Biochemist: The target is 6-pyruvoyl tetrahydrobiopterin synthase: MTERIGYITRVQSFSACHRLHLTDEENKEVYGKCNNPYGHGHNYKVEVTVRGKIDPVTGMVMNLTDLKRCIEEVIMIPLDHKNLDKDVPYFADVVSTTENLAIYIWDNMAKALPASLLYEIRIHETDKNIVVYRGE

The starting antibody Fv, numbered sequentially along each chain, is: VH: QVQLVQSGAEVKKPGASVKVSCKASGYTFTDYSINWVRQAPRQGLEWMGMIILFDDIKRYAQKFKDRVTMTRDTSTSTVYMELSSLRSEDTAVYYCARTDSAIRTAPLDYWGQGTLVTVSS VL: DIVMTQTPLSLSVTPGQPASISCRSSESLYFPQLGNFLYWYLHKPGQPPQLLIYLASNRASGVPDRFSGSGSGTDFTLKISRVEAEDVGVYYCMQLLRLPFTFGGGTKVEIK

Structural biologist: Every structure and outcome here comes from computational prediction, with nothing measured in a lab.

Biochemist: What does D to Y at heavy-chain position 100 do?

Structural biologist: This CDR-H3 aspartate sits near the target's E3, another negative charge. The substitution is expected to hurt badly, so the starting sequence remains the working design. The mutant cannot be placed reliably on the target. Tyrosine removes a possible repulsion, but its ring may be too bulky here.

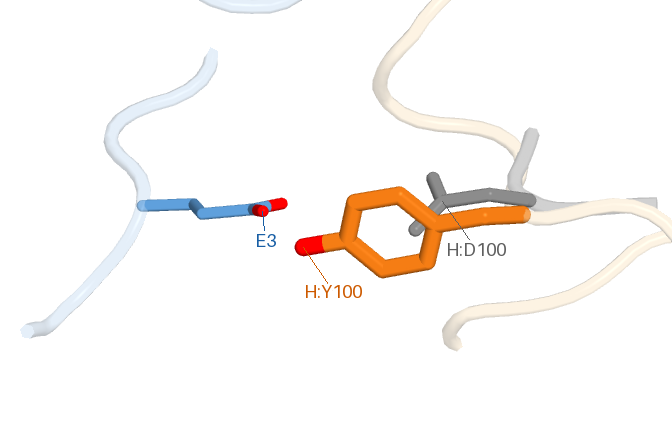
Heavy-chain D to Y at position 100, overlaid on the earlier pose, with the old side chain gray, the new one orange and the target's E3 blue. Dashes in these pictures mark polar contacts in a single prediction; the text goes by what most predictions agree on, which may be fewer bonds.

Biochemist: And D to L at heavy-chain position 55?

Structural biologist: That aspartate, in CDR-H2, rests against the target's Y119 and hydrogen bonds to it. Leucine is predicted to diminish binding sharply and is dropped. No dependable pose emerges, but a leucine side chain cannot hydrogen bond, which plausibly explains the loss.

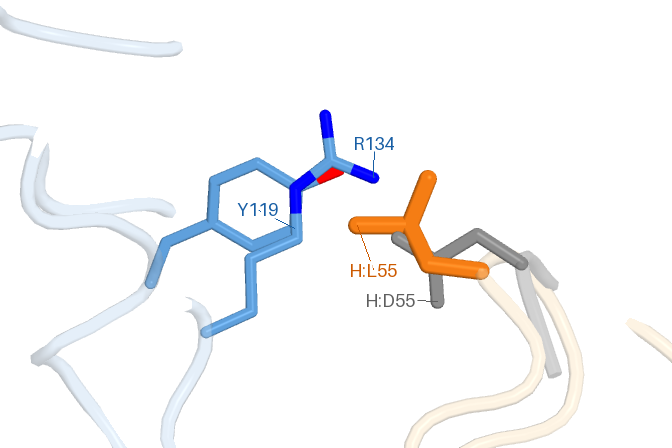
Heavy-chain D to L at position 55, overlaid on the earlier pose beside the target's Y119 and R134.

Biochemist: What about Q to L at light-chain position 33?

Structural biologist: This CDR-L1 glutamine only grazes the target's N63 and D66. The substitution is expected to reduce affinity, so glutamine stays. The mutant's placement is uncertain, and such faint original contacts do not explain the decline.

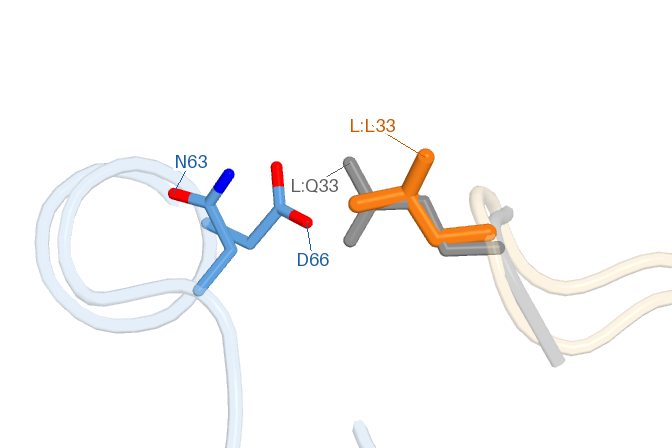
Light-chain Q to L at position 33, with the target's N63 and D66.

Biochemist: How does I to D at heavy-chain position 103 fare?

Structural biologist: The isoleucine, in CDR-H3, lies against the target's K53. Aspartate is expected to help, and it enters the working design. It makes only light contact with the target's K53 and S116. A negative charge probably suits the nearby lysine better than a hydrocarbon does, since electrostatic attraction needs no tight packing.

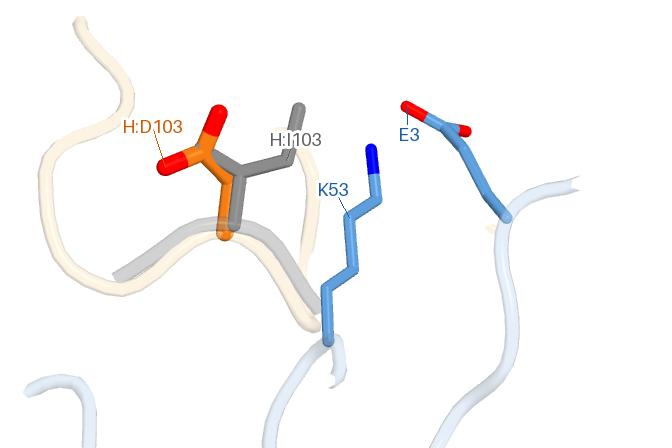
Heavy-chain I to D at position 103, with the target's E3 and K53.

Biochemist: What happens with L to F at light-chain position 34?

Structural biologist: This CDR-L1 leucine just brushes the target's P114. Phenylalanine is predicted to boost binding and is carried forward. Its ring settles against the target's M62, P114 and L117, apparently covering a hydrophobic patch that leucine hardly reaches.

The CDR-H3 contacts shift too. Heavy-chain D103 takes over from heavy-chain D100 in a salt bridge with the target's K53. Heavy-chain R104 loses its salt bridge to the target's D55 and its hydrogen bond to the target's V61 backbone, and instead bonds to the backbone of the target's R51, near that residue's positive charge. The gain may therefore reflect more than local packing.

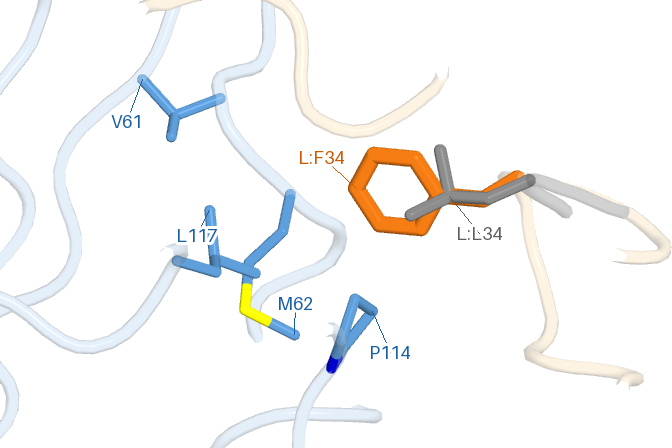
Light-chain L to F at position 34, with the target's V61, M62, P114 and L117.

Biochemist: And L to T at light-chain position 96?

Structural biologist: The leucine, in CDR-L3, has only marginal contact with the target's A115. Threonine is expected to leave affinity about the same and is not adopted. It is just as peripheral, and although light-chain F101 loses its packing against the target's A115, that carries no evident cost.

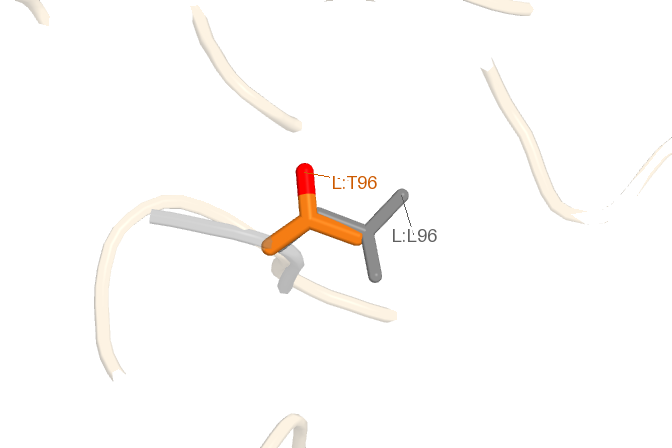
Light-chain L to T at position 96, with no target residue close enough to be drawn.

Biochemist: What comes of P to N at light-chain position 32?

Structural biologist: This CDR-L1 proline leans on the target's D66. Predicted binding is essentially unchanged, so proline stays. Asparagine keeps the contact and adds a hydrogen bond to the same aspartate. That bond may simply repay the cost of stripping water from the polar groups.

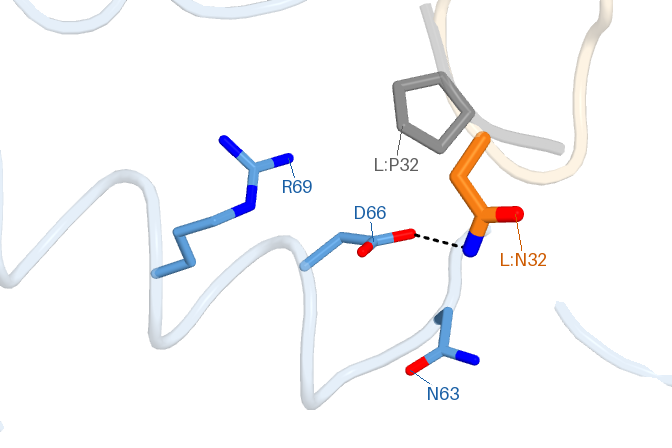
Light-chain P to N at position 32, with the target's N63, D66 and R69.

Biochemist: How about I to Q at heavy-chain position 57?

Structural biologist: In the working design, this CDR-H2 isoleucine skims the target's R134 and E136. The substitution is expected neither to help nor to hurt, and is left out. Glutamine skims the same residues, which suggests that the contact is too loose for polarity to matter much.

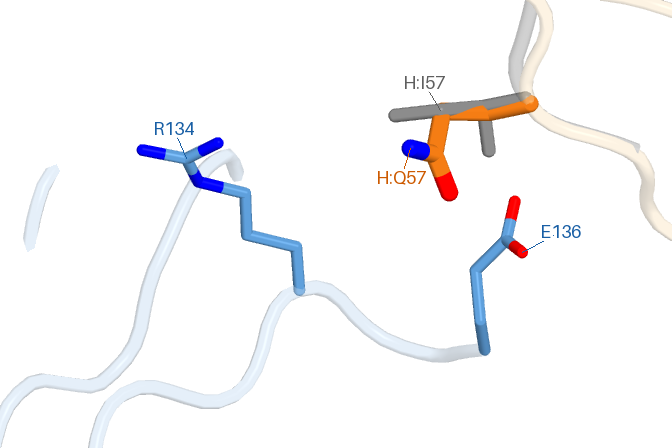
Heavy-chain I to Q at position 57, with the target's R134 and E136.

Biochemist: And F to Y at heavy-chain position 54?

Structural biologist: The phenylalanine, also in CDR-H2, lies against the target's R51. Affinity is expected to hold steady, and the working design stands. Tyrosine preserves that contact and also reaches the target's Y119, but the added hydroxyl seems to offer little beyond what the ring provides.

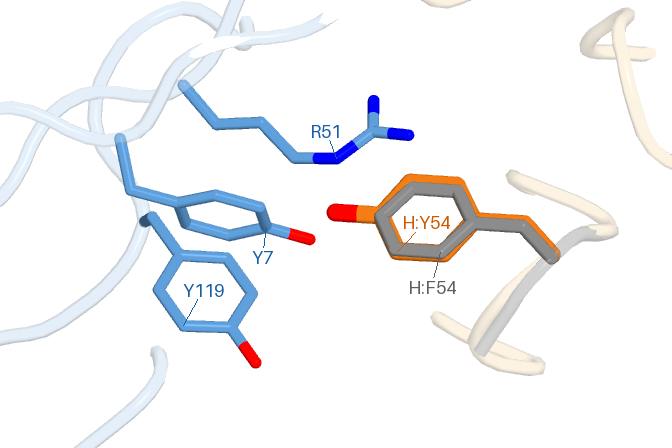
Heavy-chain F to Y at position 54, with the target's Y7, R51 and Y119.

Biochemist: What does F to A at light-chain position 31 do?

Structural biologist: This CDR-L1 ring nestles among the target's M62, C70, L113 and P114. Alanine is expected to reduce affinity greatly, so phenylalanine is retained. The mutant has no trustworthy bound pose. A methyl group presumably leaves most of that hydrophobic surface uncovered, removing an anchor.

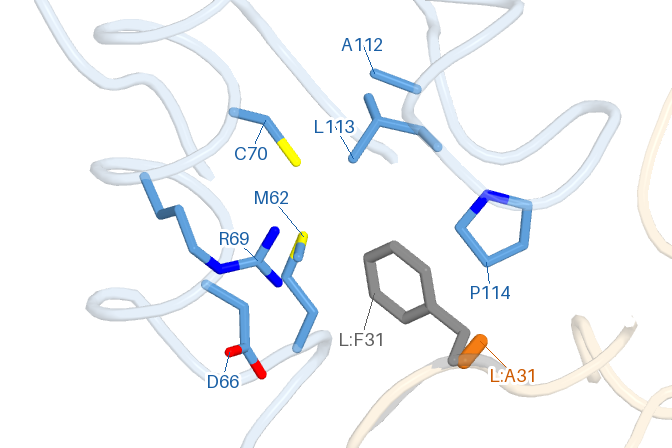
Light-chain F to A at position 31, overlaid on the earlier pose among target residues including M62, C70, L113 and P114.

Biochemist: What about its neighbor, Y to H at light-chain position 30?

Structural biologist: The tyrosine has no consistent contact with the target. This mutant is predicted to bind about as well as the working design and is set aside. Histidine makes no lasting contact either, though light-chain Q33 stops packing against the target's M62. Sitting beside an anchor evidently need not make a residue important.

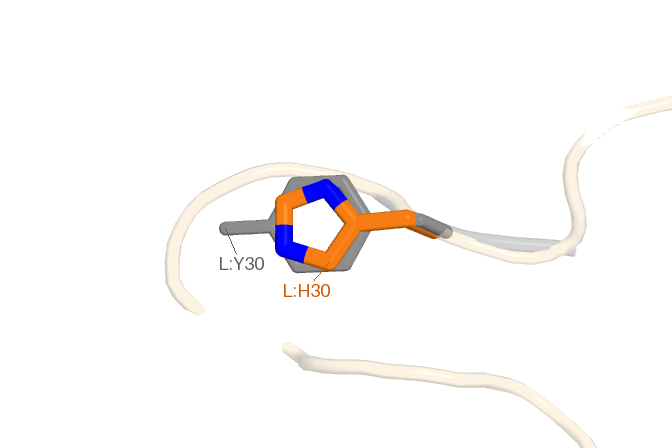
Light-chain Y to H at position 30, with no target residue near enough to be shown.

Biochemist: How does L to W at light-chain position 99 turn out?

Structural biologist: This CDR-L3 leucine rests on the target's A115. Tryptophan is expected to make no real difference, so leucine remains. The larger ring touches both A115 and S116 on the target, but these small residues probably offer little extra surface to bury.

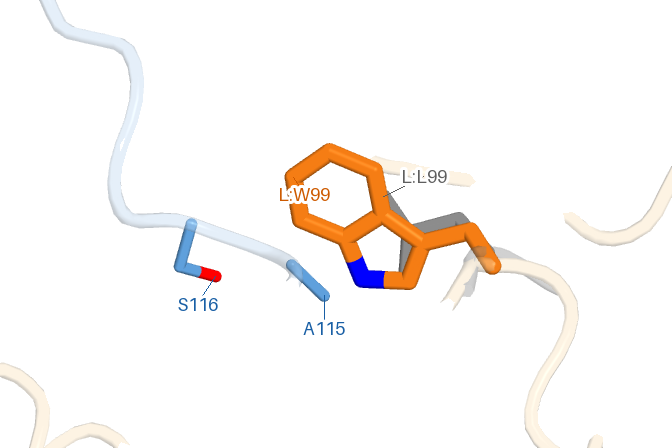
Light-chain L to W at position 99, with the target's A115 and S116.

Biochemist: And Q to F at light-chain position 33?

Structural biologist: In the working design, the glutamine now lies against the target's M62 and hydrogen bonds to the backbone of its N63. Phenylalanine is expected to enhance affinity and is kept. It trades that bond for packing across the target's T58, M60, V61 and M62, while heavy-chain D103 comes near the like charge of the target's E3.

A broad, flat ring seems to suit this largely nonpolar stretch. Hydrophobicity alone is an unlikely explanation, since leucine here is predicted to hurt, although that mutant also lacks light-chain F34.

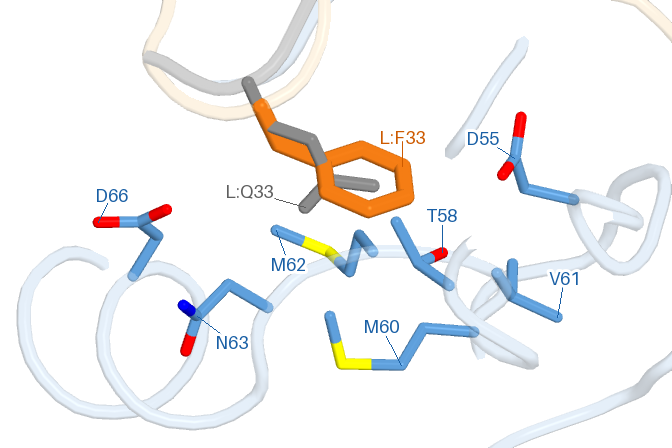
Light-chain Q to F at position 33, with target residues including T58, M60, V61, M62 and N63.

Biochemist: What happens with F to L at light-chain position 34?

Structural biologist: The phenylalanine covers the target's M62, P114 and L117. Returning to leucine is predicted to diminish binding severely, so the ring stays. Leucine only grazes the target's P114. Light-chain F31 also loses contact with the target's C70, as does light-chain P32 with the target's D66, and heavy-chain D103 is no longer near the target's E3. The ring probably both fills its own patch and holds the neighboring loop residues in place.

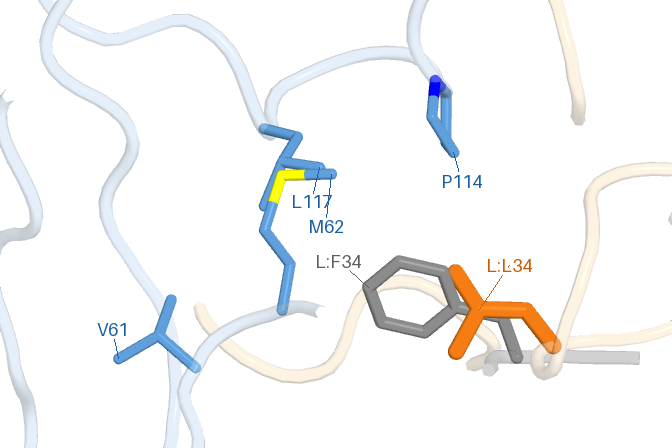
Light-chain F to L at position 34, with the target's V61, M62, P114 and L117.

Biochemist: How about R to F at light-chain position 98?

Structural biologist: This CDR-L3 arginine hydrogen bonds to the target's backbone at K111 and L113, and lies along its K111 and A112. Expected affinity is about level, and arginine is retained. Phenylalanine presses against the target's K111, A112 and L113, while heavy-chain I57 gains packing with the target's E136. The added packing may offset the lost hydrogen bonds.

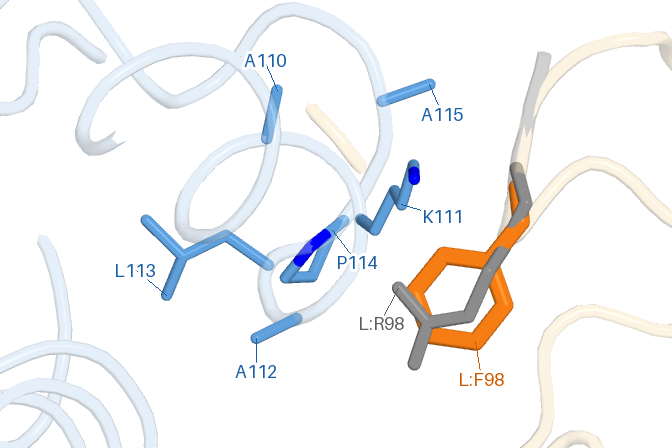
Light-chain R to F at position 98, with the target's A110 through A115.

Biochemist: And R to K at heavy-chain position 59?

Structural biologist: The arginine, in CDR-H2, sits against the target's G135 and hydrogen bonds to its backbone. Lysine is predicted to leave binding much as it is and is not taken up. It only brushes the target's W106 and G135, so the arginine's hydrogen bond appears dispensable.

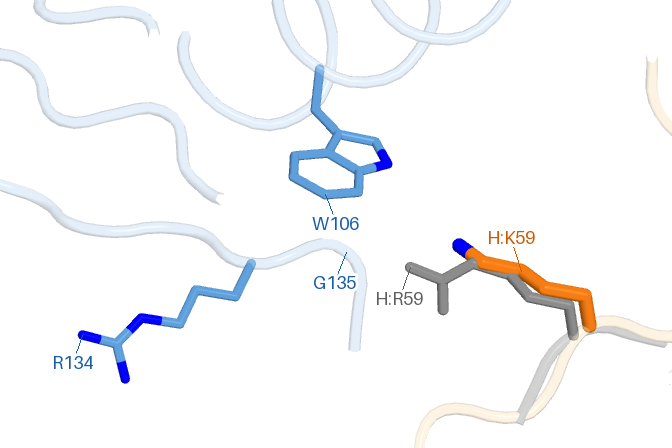
Heavy-chain R to K at position 59, with the target's W106, R134 and G135.

Biochemist: Which design comes out best overall?

Structural biologist: It combines I to D at heavy-chain position 103, Q to F at light-chain position 33 and L to F at light-chain position 34. Together these are expected to enhance affinity greatly over the start, and the interface is modelled with confidence.

Its sequence is: VH: QVQLVQSGAEVKKPGASVKVSCKASGYTFTDYSINWVRQAPRQGLEWMGMIILFDDIKRYAQKFKDRVTMTRDTSTSTVYMELSSLRSEDTAVYYCARTDSADRTAPLDYWGQGTLVTVSS VL: DIVMTQTPLSLSVTPGQPASISCRSSESLYFPFFGNFLYWYLHKPGQPPQLLIYLASNRASGVPDRFSGSGSGTDFTLKISRVEAEDVGVYYCMQLLRLPFTFGGGTKVEIK

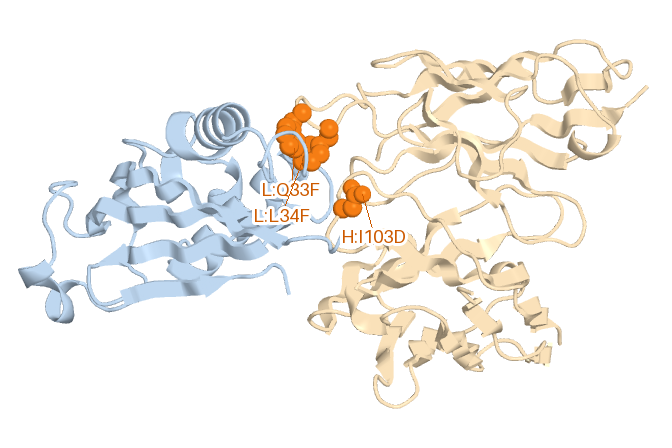
The whole final complex, with the target pale blue, the binder pale orange and the side chains that differ from the start as orange spheres.

Biochemist: What does this target want from a binder?

Structural biologist: The predictions favor aromatic rings at light-chain positions 31, 33 and 34, spread over the hydrophobic surface around the target's M62 and P114. They also favor aspartate at heavy-chain position 103, paired with the target's K53. Backbone hydrogen bonds, from heavy-chain A102 to the target's K53 and from light-chain L97 to its A115, appear in both the starting and final models, though no mutant tests them.

The predictions argue against alanine at light-chain position 31, leucine at light-chain position 33 or 34, and replacing the heavy-chain aspartates with leucine at position 55 or tyrosine at position 100. Elsewhere, an extra hydrogen bond or a larger side chain changes little. The modelled gains come with broad rings on the hydrophobic patch and a complementary charge beside the target's lysine.